The target was a UDP-glucose/GDP-mannose dehydrogenase C-terminal domain-containing protein from Bacillales.

Target sequence: MILKGKTISVLGLAFKPNTNDMRSAPALDIIPMLRELGAFVKAYDPIAYVEAERELGPQAIFGNDLYETVKDTDACLILTEWDDVQKMDKDQIKQLLRSPIVIDGRNLFDPAEMKERGFIYQSIGRPSVWEAELVSKAQ

Starting minibinder sequence: QLERAREAIRKAIRYAKLFALIRIIARALNAADDDDDDDGDDGGDILEEELREWIERWLERFARAAEQ

All structures and binding outcomes described here were predicted computationally rather than measured.

In the first trial, the binder bearing R14→S + I25→A + L47→N was predicted to engage the target far less tightly than the parent sequence (the best design so far, on which each trial was built). In the binder's first helix, R14 had formed a salt bridge with target D29, and I25 had rested against target L77 and I103. L47, in the second helix, had only grazed target I2. The variant could not be placed reliably. Loss of charge and hydrophobic bulk may both have contributed.

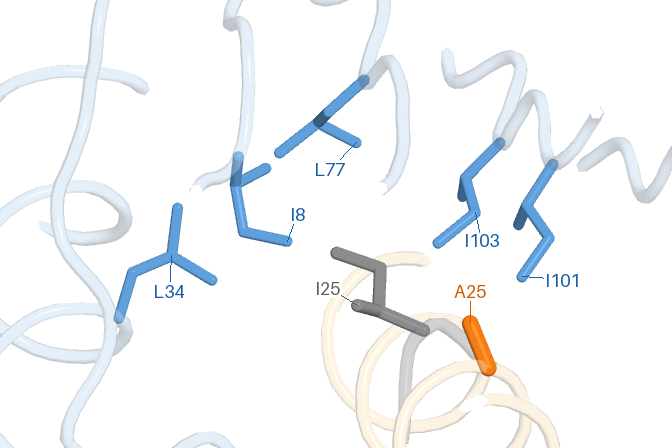
I25→A near target I8, L34, L77, I101 and I103, with the old side chain in gray, the new one in orange and target residues in blue. Here and below, any dashes link polar atoms that lie close in one sampled model; the text goes by what most predictions agree on, which may be fewer bonds.

With W54→L in place, predicted binding was about the same as for the parent sequence. On the second helix, the tryptophan had lain against target M33 and L37 and hydrogen-bonded to target E36. Leucine lost that bond but touched all three residues, suggesting that nonpolar coverage sufficed. The mutation was not kept.

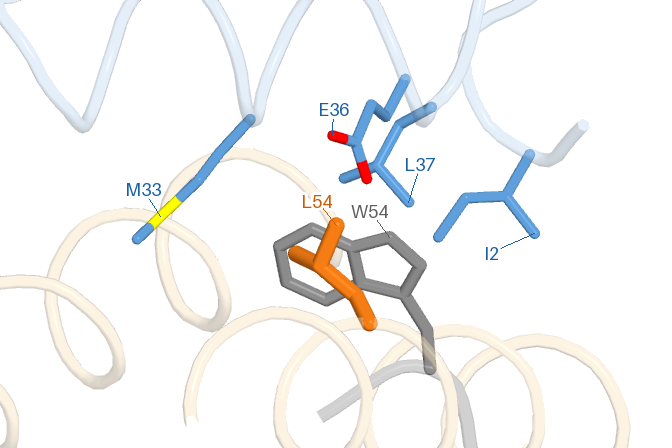
W54→L with target I2, M33, E36 and L37.

In silico, L21→F lowered affinity for the target. Binder L21, in the first helix, had sat among target I30, L77 and I124. Phenylalanine retained these neighbors and also reached target L79, I103 and G105. The added contacts brought no benefit, possibly because the rigid ring fitted less comfortably.

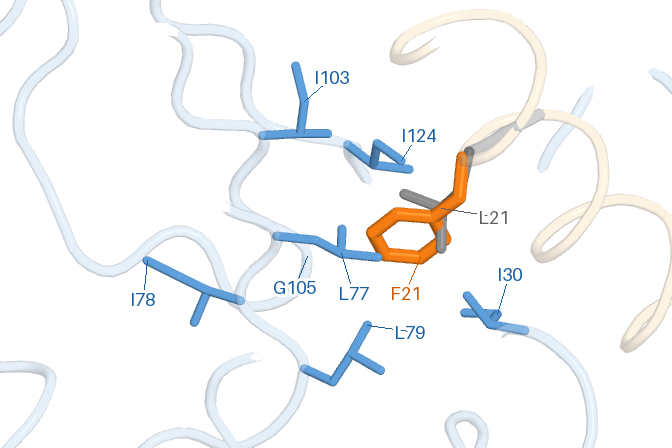
L21→F with target I30, L77, L79, I103, G105 and I124.

With R61→L, the binder was predicted to grip the target much worse. The arginine, late in the second helix, had formed a salt bridge with target E36, which leucine cannot do. No dependable binding mode emerged, suggesting that this charge pair helped position the binder.

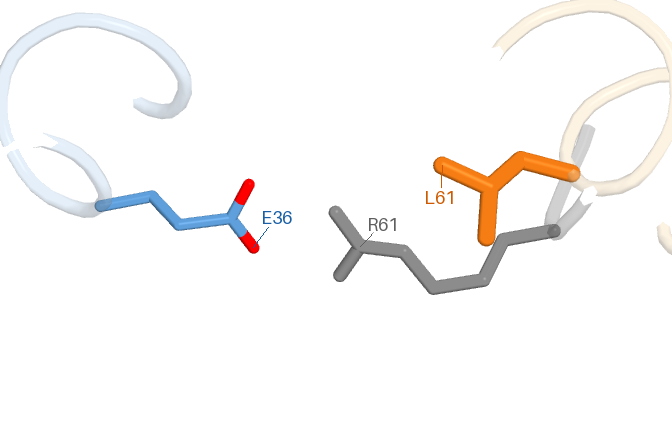
R61→L beside target E36, with the variant laid onto the earlier design's pose.

The binder bearing Q1→S + L21→F + L29→V was predicted to engage the target as tightly as the parent sequence. Binder position 1 made no lasting contact, and F21 again reached target L79 and G105. At binder position 29, in the first helix, valine kept target K6 but exchanged D74 and I101 for L3, while binder N30 gained a hydrogen bond to the backbone of target I2. These changes may have offset the cost of F21. None of the mutations was retained.

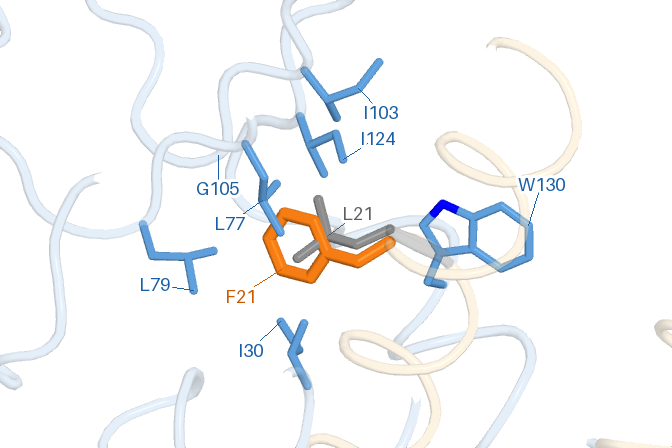
L21→F with target I30, L77, L79, I103, G105, I124 and W130.

With K17→M + L47→Y + R61→K in place, predicted binding was far weaker than for the parent sequence, and the binder's placement was uncertain. Methionine removed the charge that had paired binder K17 with target E131, and tyrosine added bulk near target I2. Lysine kept a positive charge for target E36 but has less reach than arginine. The individual effects could not be separated.

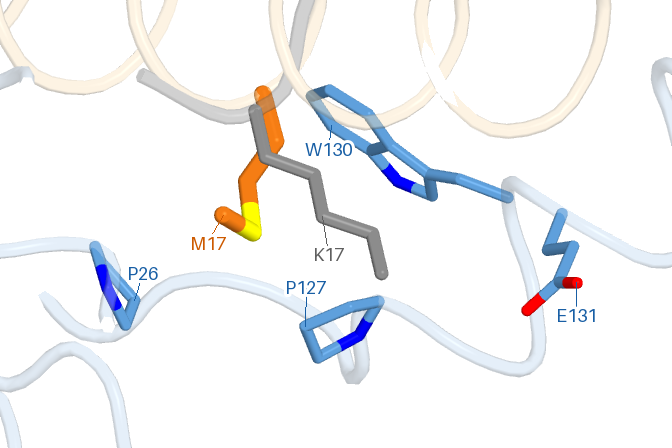
K17→M near target P26, P127, W130 and E131.

In silico, F19→W sharply lowered affinity for the target and left no credible bound arrangement. Binder F19, in the first helix, had only brushed target M33, so its contacts did not explain the result. The larger ring may have been hard to accommodate.

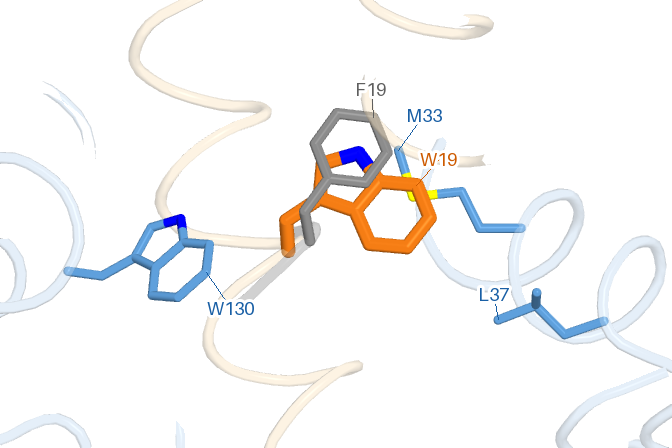
F19→W near target M33, L37 and W130.

With L29→H, the binder was predicted to grip the target much worse, and it found no well-defined position. The leucine had nestled against target K6, D74 and I101. Because valine had been tolerated here alongside other mutations, the site appeared to prefer an aliphatic side chain to a polar ring.

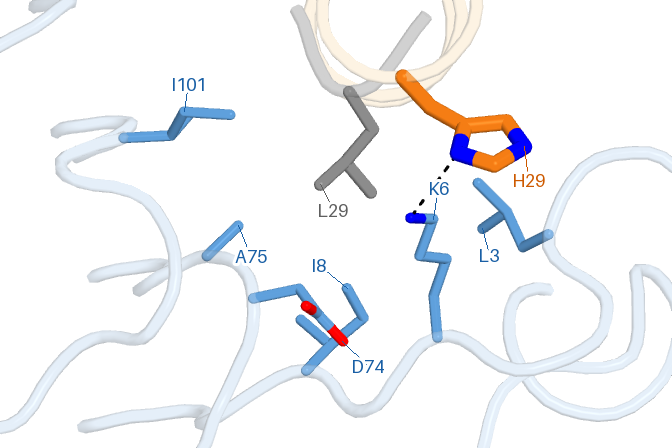
L29→H near target L3, K6, I8, D74, A75 and I101.

The binder bearing K17→L + L21→F + R61→Y was predicted to engage the target far less tightly than the parent sequence. It lacked the charges that had paired with target E131 and E36, and it carried the phenylalanine that had been unfavorable alone. Any of these could have contributed to the absence of a reliable complex.

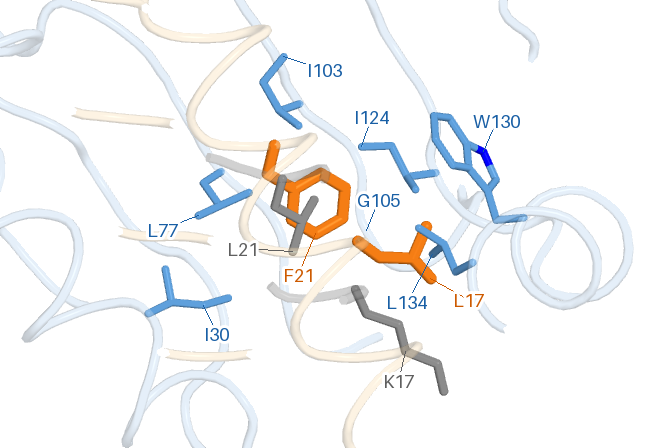
L21→F and K17→L near target I30, L77, I103, G105, I124, W130 and L134.

With A12→V + I25→S + R61→L in place, predicted binding was far weaker than for the parent sequence, again without a trustworthy placement. Binder A12 had made no lasting contact, whereas serine at position 25 put a small polar group where isoleucine had met target L77 and I103. R61→L had been highly unfavorable alone and could have accounted for the result.

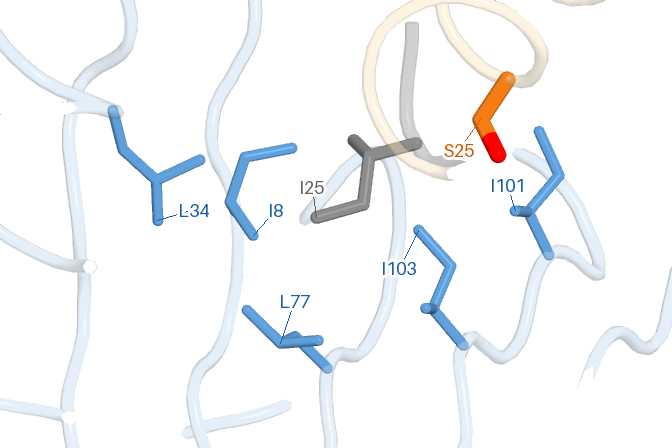
I25→S near target I8, L34, L77, I101 and I103.

In silico, Y15→I + L18→R + L29→V raised affinity for the target. In the binder's first helix, R18 preserved the leucine's contacts with target P26, D29, I30 and M33, and added a salt bridge to D29 and a hydrogen bond to the backbone of target S24. Arginine plausibly suited this site because its aliphatic stem can cover nonpolar surface while its charged tip reaches polar partners. Binder R14 lost its own bridge to D29, and I15 only skimmed D29, where tyrosine had covered both D29 and M33.

Binder V29 again met target L3 and K6. Binder N30 hydrogen-bonded to the backbone of target I2, and binder L47 settled against that residue. No single mutation could be credited, and all three were carried forward as the new parent sequence.

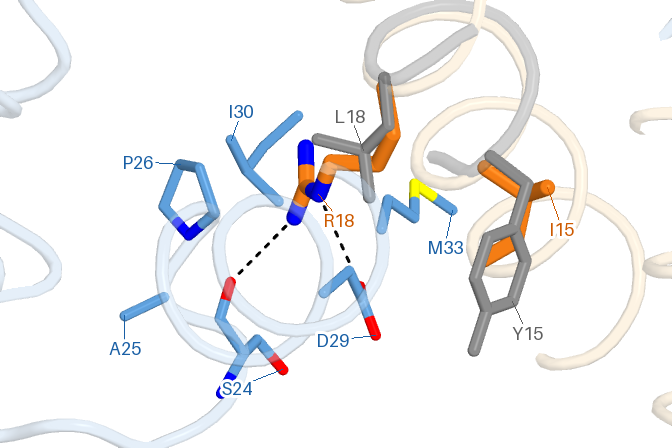
L18→R and Y15→I with target S24, A25, P26, D29, I30 and M33.

With L47→K, the binder was predicted to grip the target about as well as the parent sequence. Lysine loosened the leucine's contact with target I2, suggesting that this contact contributed little. The mutation was not kept.

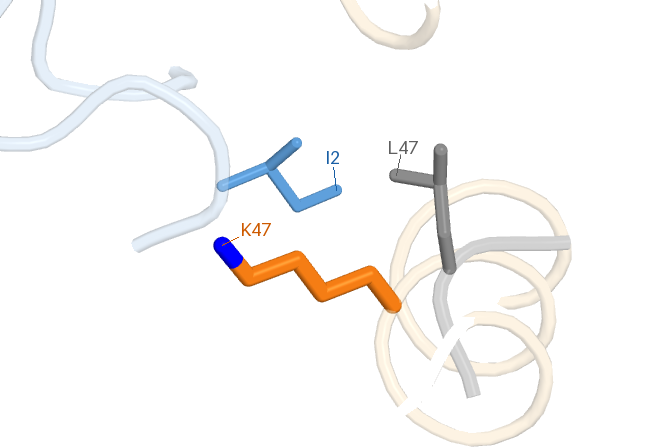
L47→K beside target I2.

The binder bearing R61→V was predicted to engage the target far less tightly than the parent sequence. Valine lost the salt bridge to target E36 and made no stable contact in its place. Binder L21 also lost target I30, and a new hydrogen bond from binder R6 to target Q139 evidently did not compensate. This second isolated replacement reinforced the case for arginine at position 61.

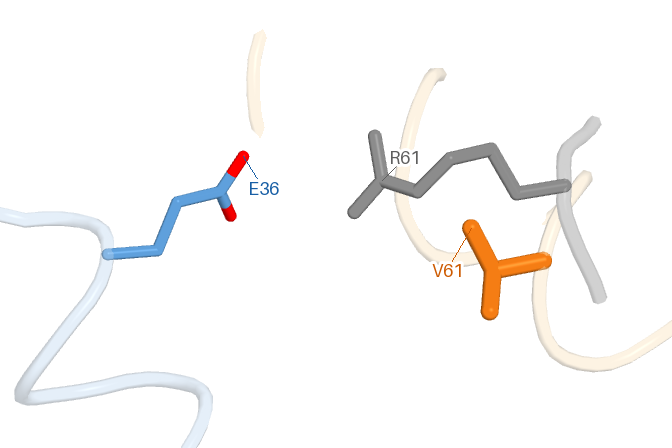
R61→V beside target E36.

With A12→M + I13→T + F19→W in place, predicted binding was far weaker than for the parent sequence, in which binder I13 had leaned on target E131 and binder F19 on target M33. Both contacts disappeared, and M12 added none. F19→W was a plausible cause, given its earlier effect alone.

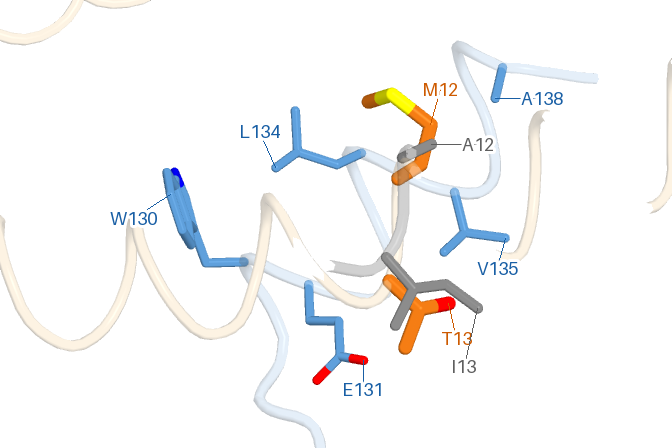
I13→T and A12→M near target W130, E131, L134, V135 and A138.

In silico, I24→Y left affinity for the target essentially unchanged. Binder I24, in the first helix, had rested on the target's strand residues I103 and Q122. Tyrosine kept both and added target I124, so there appeared to be room for a ring but no advantage in it. The mutation was not retained.

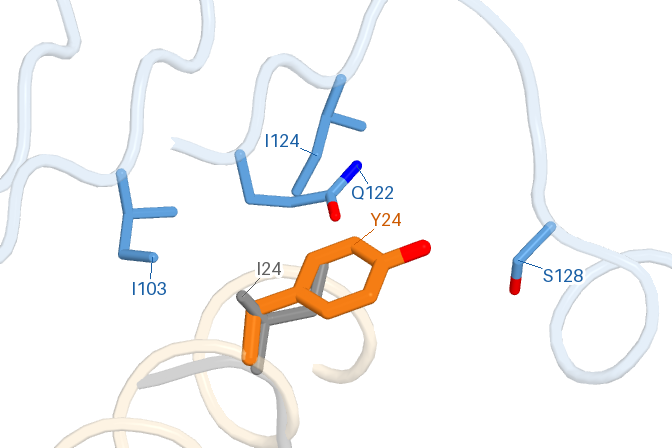
I24→Y with target I103, Q122, I124 and S128.

With L51→I, the binder was predicted to grip the target about as well as the parent sequence. The β-branched isomer made only slight contact with target I2, which the leucine had met from the second helix. As at position 47, close packing here seemed dispensable. The parent sequence was unchanged.

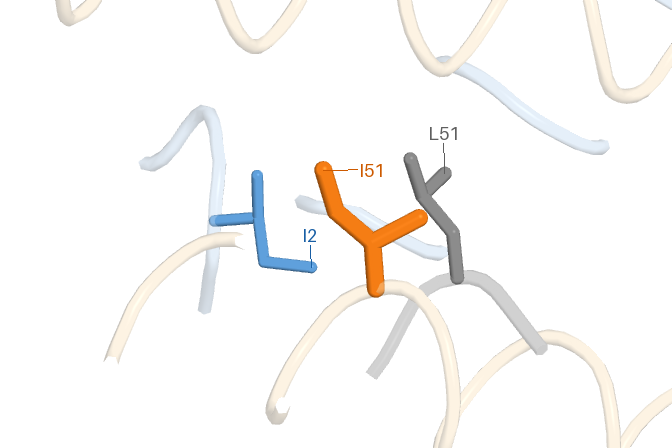
L51→I beside target I2.

The binder bearing I15→L + N30→D + E50→M was predicted to engage the target far less tightly than the parent sequence. Binder position 15 remained marginal, while D30 lost the hydrogen bond to the backbone of target I2, consistent with aspartate lacking asparagine's side-chain donor. Binder position 50 moved from target I2 to E36 and L37. Binder R57 gained a salt bridge to target E36, but binder R18 and W58 both lost target M33. The second helix seemed to have shifted unfavorably, although the mutation responsible was unclear.

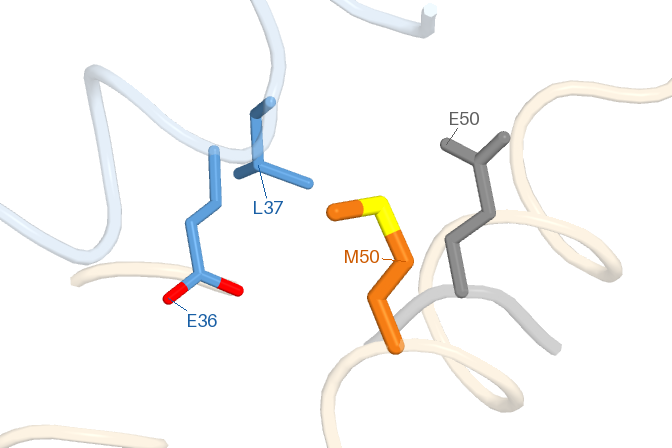
E50→M with target E36 and L37, with the old binder laid onto the new pose.

With R18→Q + I25→F + A26→G in place, predicted binding was far weaker than for the parent sequence, and no convincing complex was obtained. Glutamine could not reproduce the salt bridge to target D29. Phenylalanine may have crowded the site where binder I25 had met target I8, A75 and I103, and glycine, replacing an alanine that had grazed target I2 and L3, may have destabilized the first helix.

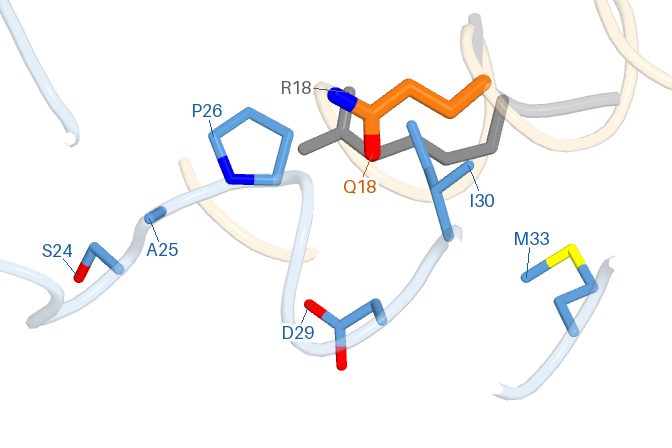
R18→Q near target S24, A25, P26, D29, I30 and M33.

In silico, I24→A raised affinity for the target. Alanine kept the contact with target I103 and exchanged Q122 for I124. Elsewhere, binder A16 gained contacts with target P127 and E131, and binder K17 hydrogen-bonded to the backbone of target G105, although binder I22 lost target I30. Since tyrosine had also reached I124 without benefit, the gain more likely came from a small side chain letting the helix settle differently. The mutation was carried forward.

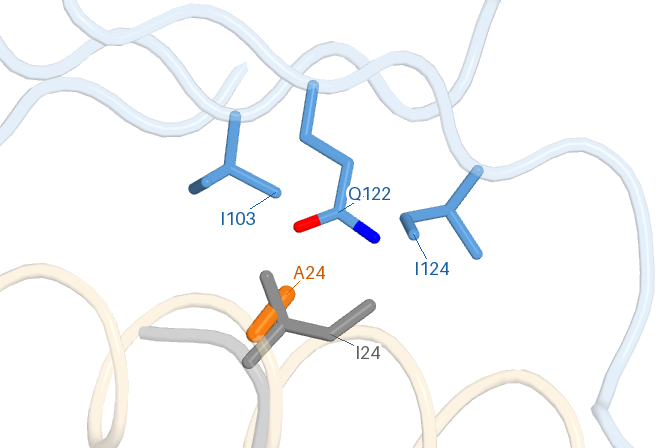
I24→A with target I103, Q122 and I124.

The best design overall therefore carried Y15→I + L18→R + I24→A + L29→V. It was predicted to bind far better than the starting design, with a confidently modelled interface.

Final sequence: QLERAREAIRKAIRIAKRFALIRAIARAVNAADDDDDDDGDDGGDILEEELREWIERWLERFARAAEQ

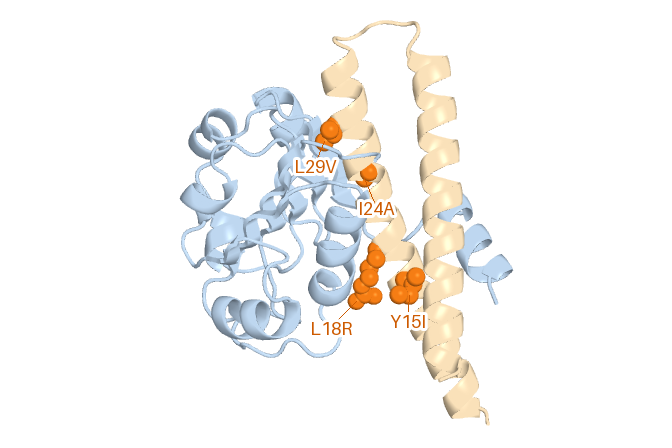
The final complex, with the target in pale blue, the binder in pale orange and side chains that differ from the start as orange spheres.

Overall, the predictions favored an aliphatic face on the binder's first helix, with L21, I22 and I25 covering target I8, M33, L34, L77, I103 and I124. Alanine was preferred at binder position 24, and leucine or valine suited position 29, beside target K6. On the second helix, tryptophan or leucine at position 54 covered target M33 and L37, while positions 47 and 51 tolerated looser contact with target I2. In the final model, binder F19, R52, I55 and L59 also met the target's C-terminal helix.

Around this core, the predictions favored positive charge facing the target's acidic residues. The clearest case was binder R61 opposite target E36. Binder R18 paired with target D29, although its benefit was seen only in combination, and the final model also paired binder R23 with target E131 and binder D33 with target K6. The changes to avoid were nonpolar replacements for R61, tryptophan at position 19, histidine at 29 and, less severely, phenylalanine at 21. Replacing binder K17, I25 or N30 was also disfavored, but only in variants that carried other mutations.